Antibody recognition of an ArsR/SmtB family regulator

The target, a metalloregulator ArsR/SmtB family transcription factor from a Patescibacteria bacterium: MNRGRILELQCKALGNAKRLNILIHLKDGSMESVSEIAQIISLRIKPTSKHLQKLEAAYLLERRKRGLHVYYHLPLKRPAVLKAVLKTLN

The starting antibody Fv: VH: EVQLQQSGAELVKPGASVKLSCKASGYTSTYYRIHWVKQRPGRGLEWIGRIYTSNGYTKYNEKFKSKATLTVDKPSSTAYMQLSSLTSEDSAVYYCARNDLDEPGYFDYWGQGTTLTVSS VL: QAVVTQESALTTSPGETVTLTCRSSTGAEEFYGWGNWVQEKPDHLFTGLIGGTSNRIPGVPARFSGSLIGNKAALTITGAQTEDEAIYFCALEDGTTIVFGGGTKLTVL

The predicted pose of the binder on its target:
């Protein structure tokens, strides 16, 4: 996938208030489950999972399994567009 | 420069409650977390929990869920930890700490600590 | 809950390079990007050094660096100084809580 396509996915994923809210709450490197993120953004689990899938597909979020549990966190190496968005929201 | 100023030492009796404070200055963003940490000699450091200053959402170490209550007052940039039903096991130094980076990190800046002594 | 293990004590000399290590008892090693290093000096003076395994906090001297070595988080002090004599804690998130190591007492002689 070329860089223009990746950036397009990232810009589309960033164009949502709930997804921006997810990202700002994870900026310190915390790992949170789907249910914890759902509480943070005041949504039910299924719509929250769809937001997380969109962020992951855009390389703005990563998942990690720990036993039977799945946690989400920001990428260890953050894309430039993500850094700029988090700085703007700060 | 980010500074965390904690409330002064407390001497309290068993069964009482106490409310410790942690005032942040030098950085006014509402998108950070305040962490609370307990230190006892020979017991190392224990993470109690954290609170998001933007909306008051909390996460607790399970061990402390029935002991500690975290709150925040956004206008004064002050986080609070209430400890209830105090026993001698609650005697410790309590710290607040916060992140400051856009990168991963939990404990970038620390308060000076508050000594709590629970004595009969 | 994970157990985070550190050396209990290390001794070095001014100008030497010393490395402190931090290991988790769980499978968290593949995500050492959540390693934090904190310095405690006398009178309960805590200072953050490293976040995100390798991110030096602003104002921390360049002689401090964080990394992964094998399956451990590492704090390296390149050219140790006498004021680096302190206790060093690492911390990791295990998915439900943040767990501290027992601390490493570094002596600089």
């Amino acid at each position: 996938m070329n860089r223009g396509r990746i950036l397009e996915l990232q810009c589309k994923a960033l164009g949502n208030a709930k997804r921006l809210n997810i990202l700002i709450h994870l900026k310190d490197g915390s790992m949170e489950s789907v249910s914890e993120i759902a509480q943070i953004i005041s949504l039910r689990i299924k719509p929250t999972s769809k937001h997380l899938q969109k962020l992951e597909a855009a390389y703005l979020l990563e998942r990690r399994k720990r036993g039977l549990h799945v946690y989400y966190h920001l990428p260890l190496k953050r894309p430039a567009v993500l850094k700029a968005v988090l700085k703007t929201l700060n | 420069e980010v500074q965390l100023q904690q409330s002064g030492a407390e001497l309290v009796k068993p069964g009482a409650s106490v409310k410790l404070s942690c005032k942040a200055s030098g950085y006014t963003s509402t998108y950070y977390r305040i962490h609370w940490v307990k230190q006892r000699p020979g017991r190392g450091l224990e993470w109690i929990g954290r609170i998001y200053t933007s909306n008051g959402y909390t996460k607790y170490n399970e061990k402390f869920k029935s002991k500690a209550t975290l709150t925040v007052d956004k206008p004064s940039s002050t986080a609070y930890m209430q400890l209830s039903s105090l026993t001698s096991e609650d005697s410790a130094v309590y710290y607040c700490a916060r992140n400051d980076l856009d990168e991963p990190g939990y404990f970038d800046y620390w308060g000076q600590g508050t000594t709590l002594t629970v004595s009969s | 809950q994970a157990v985070v293990t550190q050396e209990s004590a290390l001794t070095t000399s001014p100008g030497e390079t010393v490395t402190l290590t931090c290991r988790s008892s769980t499978g968290a090693e593949e995500f050492y990007g959540w390693g934090n290093w904190v310095q405690e000096k006398p009178d309960h003076l805590f200072t953050g050094l490293i976040g995100g395994t390798s991110n030096r906090i602003p104002g921390v001297p360049a002689r401090f660096s964080g990394s992964l070595i094998g399956n451990k988080a590492a704090l390296t002090i390149t050219g140790a100084q006498t004021e680096d004599e302190a206790i060093y804690f690492c911390a990791l998130e295990d998915g439900t809580t943040i767990v501290f190591g027992g601390g490493t007492k570094l002596t600089v002689l």

The site centres on the target's Asp28–Glu32 loop, flanked by His25, Lys27, Ile40, Arg66 and His73. Antibody residues are marked heavy or light, unmarked residues are the target's, and numbering is sequential along each chain. All structures and outcomes come from computation, not experiment. Each candidate modifies the template, the best design so far, and replaces it only by ranking better.

1. Heavy Pro104Tyr alters a contact with Arg78, light Asp94Trp a residue whose backbone bonds to Arg66, and light Glu29Ala one without steady contact. The candidate ranks far worse. No reliable pose emerges, so the cause is uncertain; the added rings may crowd the interface.

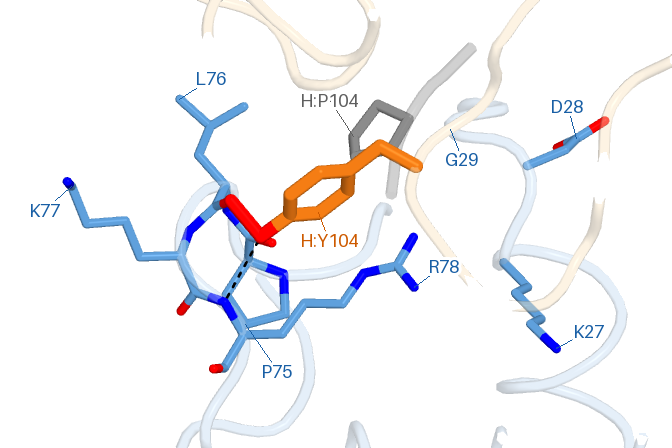
Heavy Pro104Tyr near Arg78, with the old side chain gray, the new orange and target residues blue. Here and below, any dashes link polar atoms that lie close in one sampled model; the discussion ignores those that don't recur across predictions.

2. Heavy Ser29Val, heavy Lys59Phe and light Glu93Leu replace polar partners of Asn90, the Glu32/Glu36 pair and the Met31 backbone, respectively. The result is far inferior by the score. Its placement is unreliable, plausibly because hydrocarbon side chains cannot supply those hydrogen bonds and salt bridges.

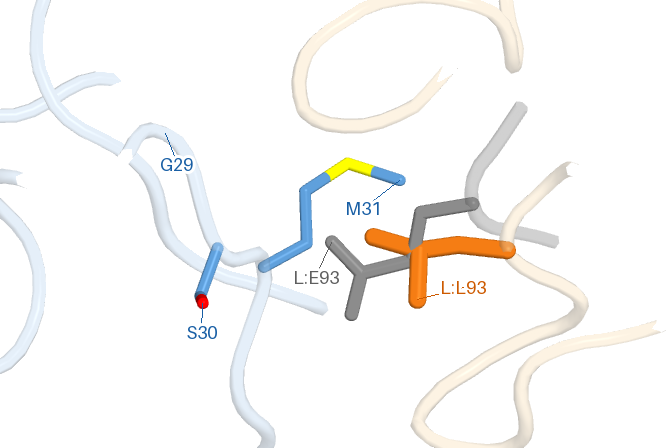
Light Glu93Leu beside Ser30 and Met31.

3. Heavy Tyr57Phe alters a ring against Ile40, light Gly95Val a residue grazing Met31, Arg66 and Tyr71, and heavy Asp108His one without steady contact. This ranks better and becomes the template. The phenylalanine meets Glu36 and Ile40, while the valine rests against Arg66 and Tyr71. Added packing may explain the shared gain.

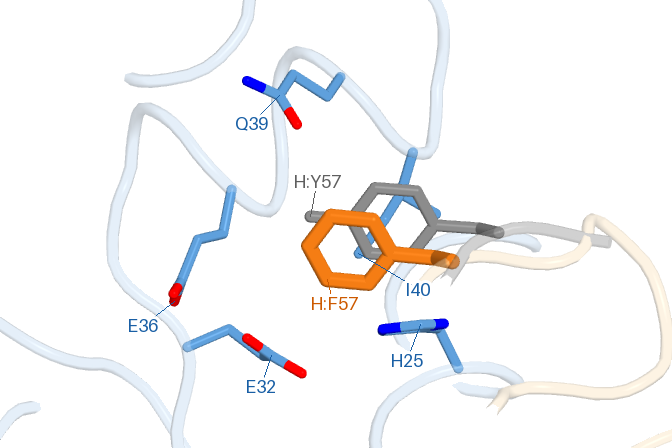
Heavy Tyr57Phe near Glu36 and Ile40.

4. Heavy Glu103Leu changes a residue brushing Lys27, heavy Tyr106Phe a ring covering Asp28–Ser30 and bonding to the Gly29 backbone, and light Trp34Tyr a contact with Leu76. Together they rank far worse. Without a dependable pose, contacts cannot identify the cause.

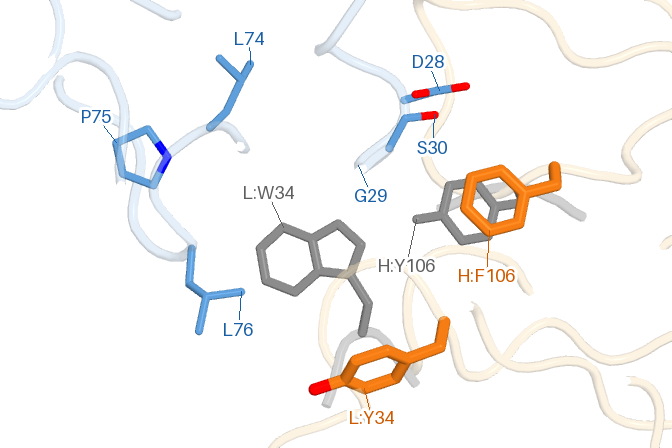
Heavy Tyr106Phe and light Trp34Tyr with Asp28–Ser30 and Leu76.

5. Heavy Arg33Lys alters a residue that bridges to Asp28 and Glu32 and hydrogen-bonds to His25 and Ser30; heavy His35Met and heavy Asp102Gly affect scarcely engaged positions. By the score, this is far inferior. Lysine keeps Asp28 but loses Glu32, suggesting that arginine's broader charged group spans these acids better.

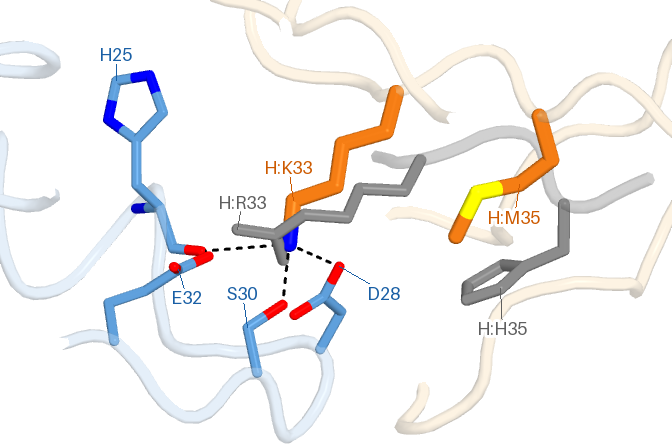
Heavy Arg33Lys and heavy His35Met near Asp28 and Glu32.

6. Heavy Leu101Asp and light Glu30Thr change residues grazing Lys27 and Arg66, respectively, and light Trp34Tyr changes the Leu76 contact. The candidate ranks better, and all are retained. The aspartate's backbone bonds to Lys27. The tyrosine lies against Gly29, Met31 and His73, hydrogen-bonding to His73 and the Leu74 backbone. Either region could supply the gain.

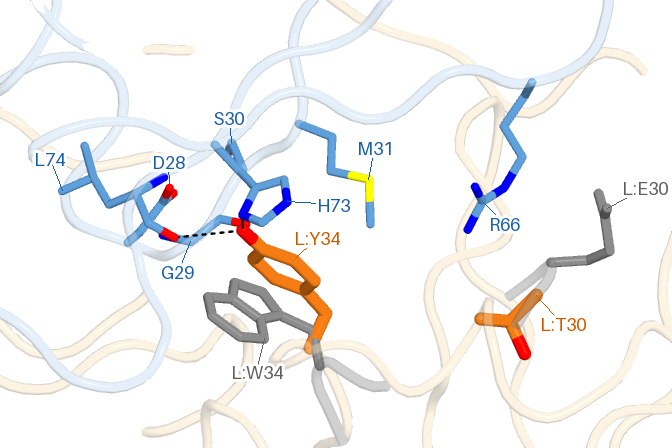
Light Trp34Tyr and light Glu30Thr with Met31, Arg66 and His73.

7. Heavy Tyr106Phe, now alone, removes the hydroxyl bonded to the Gly29 backbone. It is superior by the score and joins the template. The ring still covers Asp28–Ser30, and heavy Arg50 gains a bond to Ser30, so packing apparently suffices here. Suspicion for candidate 4 now falls on heavy Glu103Leu, although the templates differ.

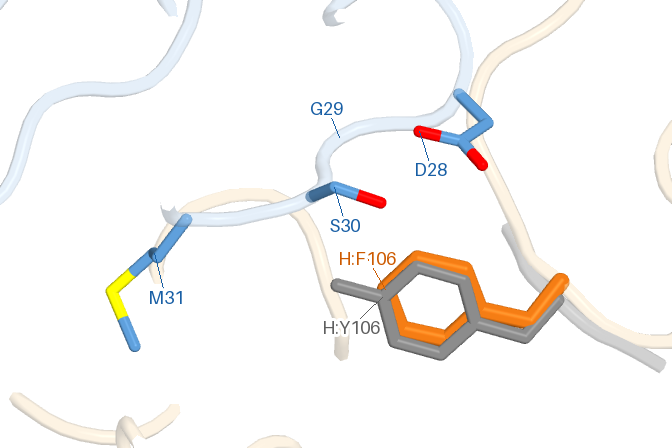
Heavy Tyr106Phe beside Asp28–Met31.

8. Heavy Asp101Asn changes a residue whose backbone bonds to Lys27 and Asn90; heavy Phe106Ser replaces the ring over Asp28–Ser30. The pair ranks far worse. Asparagine only brushes Lys27, serine makes no lasting contact, and heavy Arg33 loses Glu32. Removing the ring probably loosens the central interface, though the lost charge may contribute.

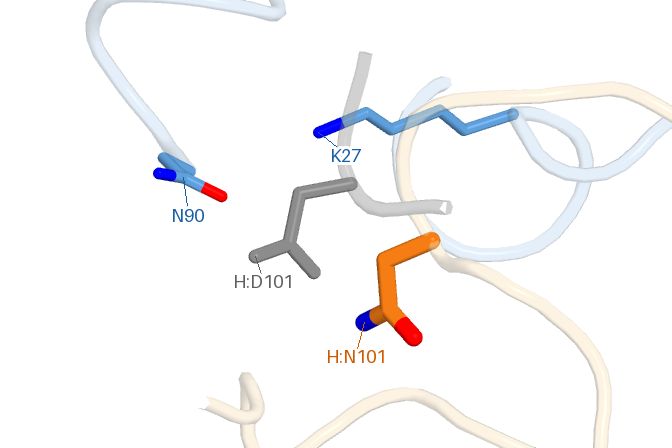
Heavy Asp101Asn near Lys27 and Asn90.

9. Heavy Thr28Lys changes an unengaged position, and heavy Tyr52His a ring against His25. Ranking better, the pair is carried forward. The histidine keeps that contact, heavy Tyr31 and heavy Ser54 gain contacts with His25, and the lysine stays unengaged. The smaller ring may let its neighbours approach.

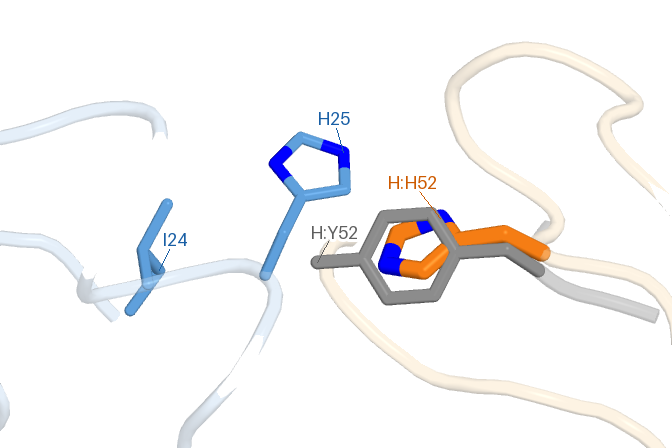
Heavy Tyr52His beside Ile24 and His25.

10. Heavy Tyr31Phe alters a ring against Ile24 and His25, light Glu93Thr a partner of Ser30 and the Met31 backbone, and light Asp94Glu a salt bridge to Arg66. This ranks worse. Phenylalanine and glutamate preserve their predecessors' contacts, but threonine scarcely reaches Met31, making its lost hydrogen bond a likely cost.

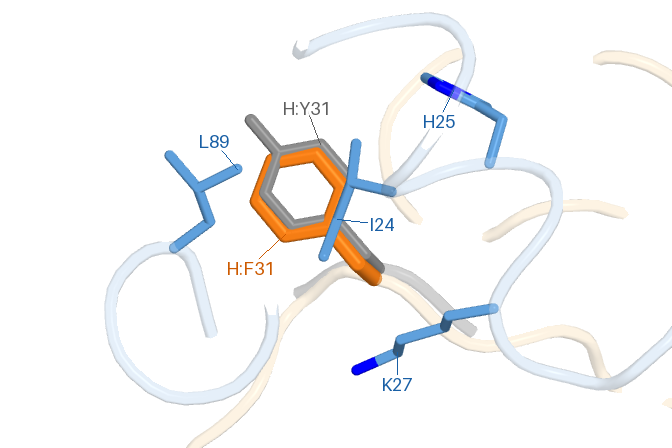
Heavy Tyr31Phe near Ile24, His25 and Lys27.

11. Heavy Asp101Phe, heavy Asp102Glu and light Asp94Asn alter partners of Lys27/Asn90, Lys87/Asn90 and Arg66, respectively. The combination is far inferior by the score. Phenylalanine meets Ile24 and Asn90, but the salt bridges to Lys87 and Arg66 disappear, probably outweighing that packing.

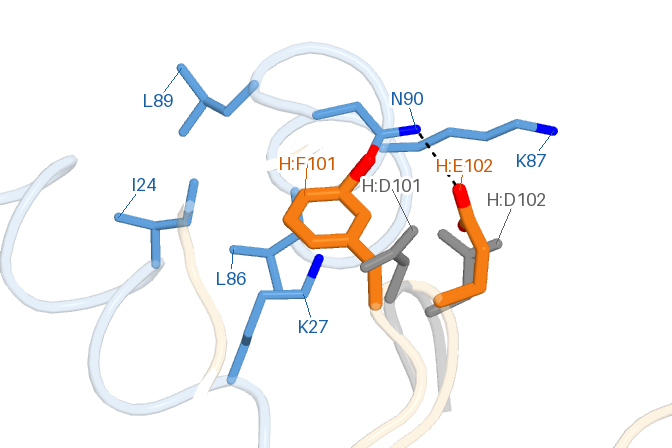
Heavy Asp101Phe and heavy Asp102Glu with Ile24, Lys87 and Asn90.

12. Heavy Gly105Ala adds a methyl where the antibody backbone bonds to that of Asp28. It ranks worse. That bond survives, but heavy Asp101 trades its backbone bond to Lys27 for a salt bridge, and heavy Asp102 loses its bond to Asn90. The methyl may shift the antibody loop.

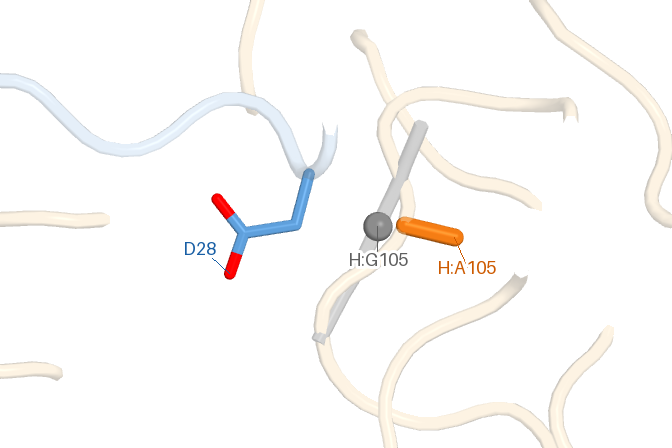
Heavy Gly105Ala beside Asp28.

13. Heavy Asp101Trp changes the partner of Lys27 and Asn90, light Val95Ser a residue against Arg66, His69 and Tyr71, and light Phe31Val an unengaged one. The candidate ranks far worse. Tryptophan adds packing around Ile24, whereas serine retains only Tyr71 and heavy Ser29 loses its contacts. Those losses plausibly dominate.

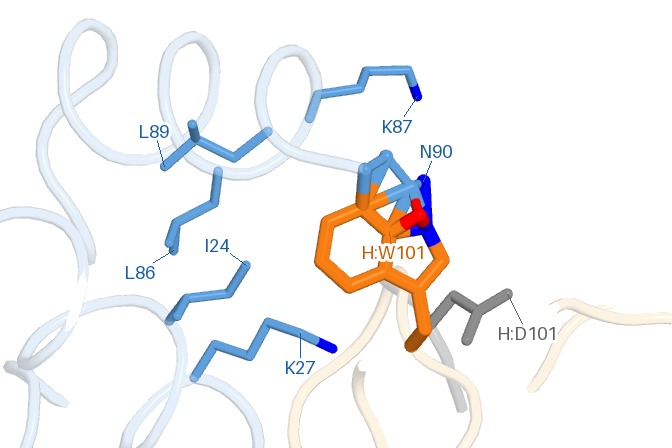
Heavy Asp101Trp near Ile24, Lys27 and Asn90.

14. Heavy Ser29Leu replaces a residue that hydrogen-bonds to Lys27 and touches Asn90. This single change is far inferior by the score. Leucine finds no steady partner, and heavy Ser54 and heavy Asn55 lose their bonds to His25. The position appears to suit a small polar group.

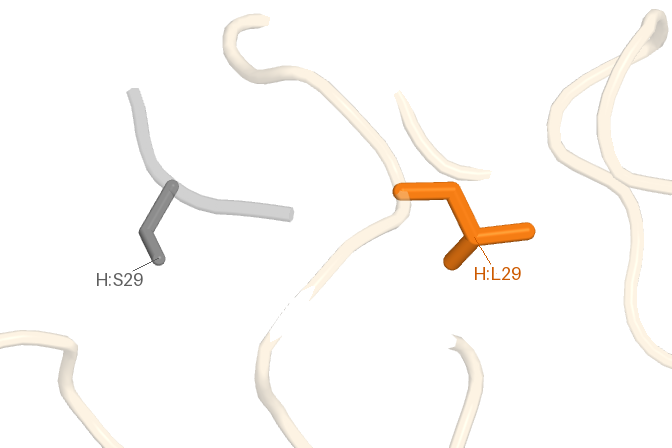
Heavy Ser29Leu, with the old antibody superimposed on the new pose.

15. Heavy Ser29Phe changes the same serine, and heavy Phe57Leu the ring against Gln39 and Ile40. These rank far worse. The new phenylalanine is unengaged, and leucine meets Glu36 instead. Bulk replacing the serine is again a likely cause, though not isolated here.

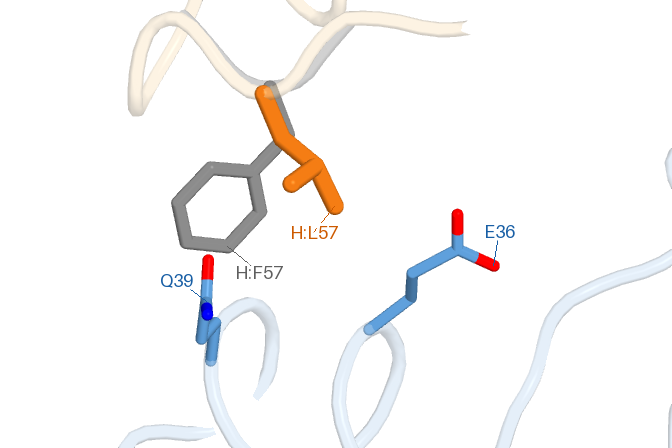
Heavy Phe57Leu near Glu36 and Gln39, with the old antibody superimposed on the new pose.

16. Heavy Phe57Trp alters the Gln39/Ile40 contact, heavy Asp101Arg the Lys27/Asn90 partner, and light Tyr32Trp a residue skimming Leu76. The result ranks worse. Heavy Trp57 keeps only Gln39, the arginine keeps only its backbone bond to Lys27, and light Trp32 remains peripheral. Lost packing or positive charge near Lys27 may be responsible.

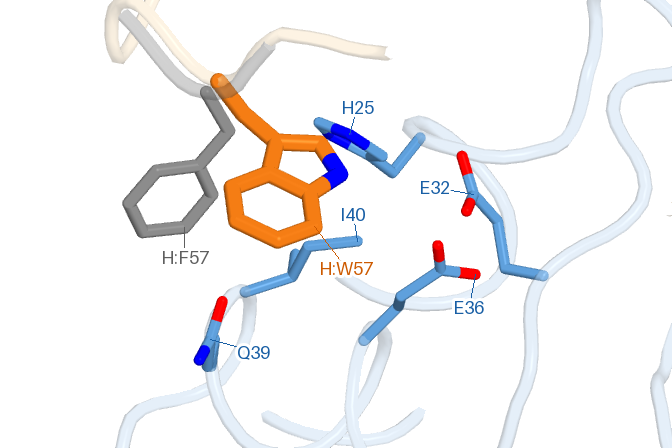
Heavy Phe57Trp near Gln39 and Ile40.

17. Heavy His52Phe changes the ring against His25, light Tyr32His the residue skimming Leu76, and light Glu93Arg the partner of the Met31 backbone. By the score, the set is far inferior. Phenylalanine keeps His25 and histidine gains Arg64, but arginine lies along Ser30 and Met31 without the hydrogen bond. Its inability to accept that bond is a plausible cause.

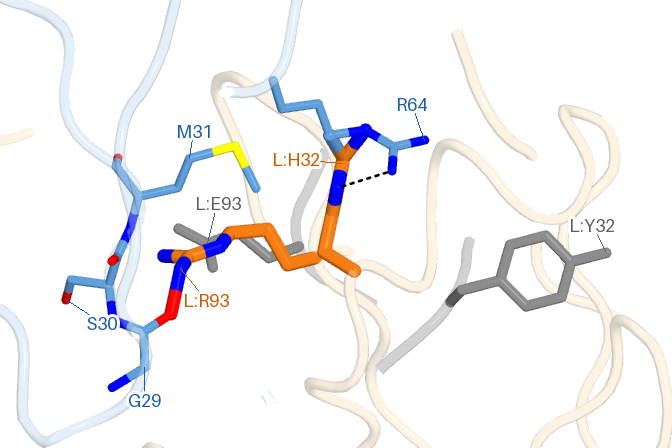
Light Glu93Arg and light Tyr32His with Ser30, Met31 and Arg64.

18. Heavy Pro104Glu, heavy Gly105Arg and light Tyr34Thr replace partners of Arg78, Asp28 and His73, respectively. This candidate ranks far worse. No trustworthy pose is available, so a distorted antibody loop and lost ring packing remain conjectures.

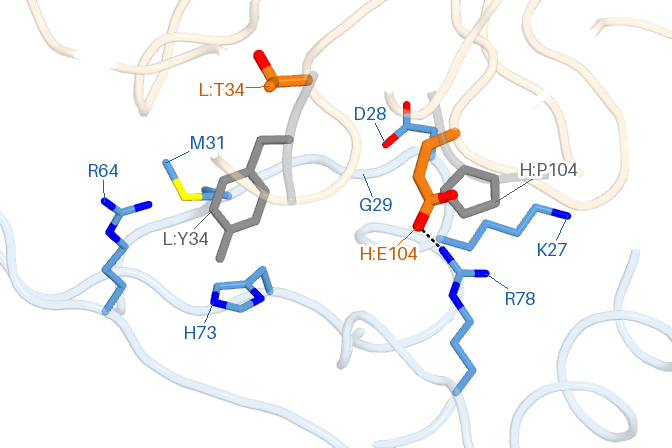
Light Tyr34Thr and heavy Pro104Glu with Asp28, His73 and Arg78.

The best design is candidate 9, which ranks far better than the start: VH: EVQLQQSGAELVKPGASVKLSCKASGYKSTYYRIHWVKQRPGRGLEWIGRIHTSNGFTKYNEKFKSKATLTVDKPSSTAYMQLSSLTSEDSAVYYCARNDDDEPGFFHYWGQGTTLTVSS VL: QAVVTQESALTTSPGETVTLTCRSSTGAETFYGYGNWVQEKPDHLFTGLIGGTSNRIPGVPARFSGSLIGNKAALTITGAQTEDEAIYFCALEDVTTIVFGGGTKLTVL

It carries heavy Thr28Lys, Tyr52His, Tyr57Phe, Leu101Asp, Tyr106Phe and Asp108His, together with light Glu30Thr, Trp34Tyr and Gly95Val. Of these, only heavy Tyr106Phe is tested alone.

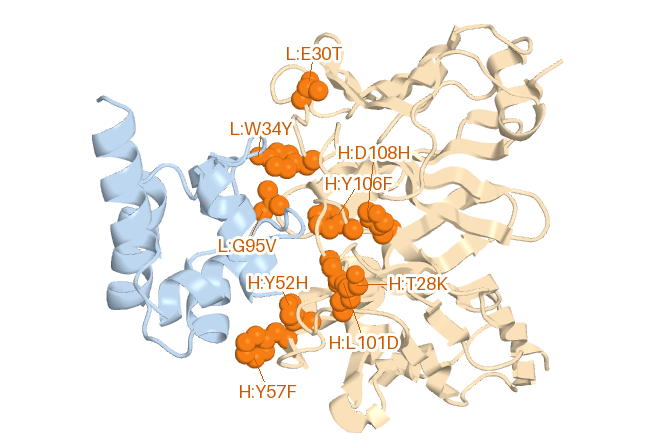
The final complex, with target pale blue, antibody pale orange and changed side chains as orange spheres.

The predictions favor surrounding the target's acidic loop with basic side chains, heavy Arg33, heavy Arg50 and heavy Lys59, and covering it with a ring, heavy Phe106. Along that loop's backbone they favor the minimal heavy Gly105 and a long hydrogen-bond acceptor, light Glu93.

At the flanks, they favor a compact ring, heavy His52, at His25; nonpolar packing by heavy Phe57 on Ile40 and light Val95 on Tyr71; and a hydrogen-bonding ring, light Tyr34, at His73. Short acids, heavy Asp101, heavy Asp102 and light Asp94, suit the surroundings of Lys27, Lys87 and Arg66.

They most directly disfavor enlarging heavy Ser29 or heavy Gly105. Combined changes also argue against replacing heavy Pro104 or trading salt bridges for hydrophobic bulk.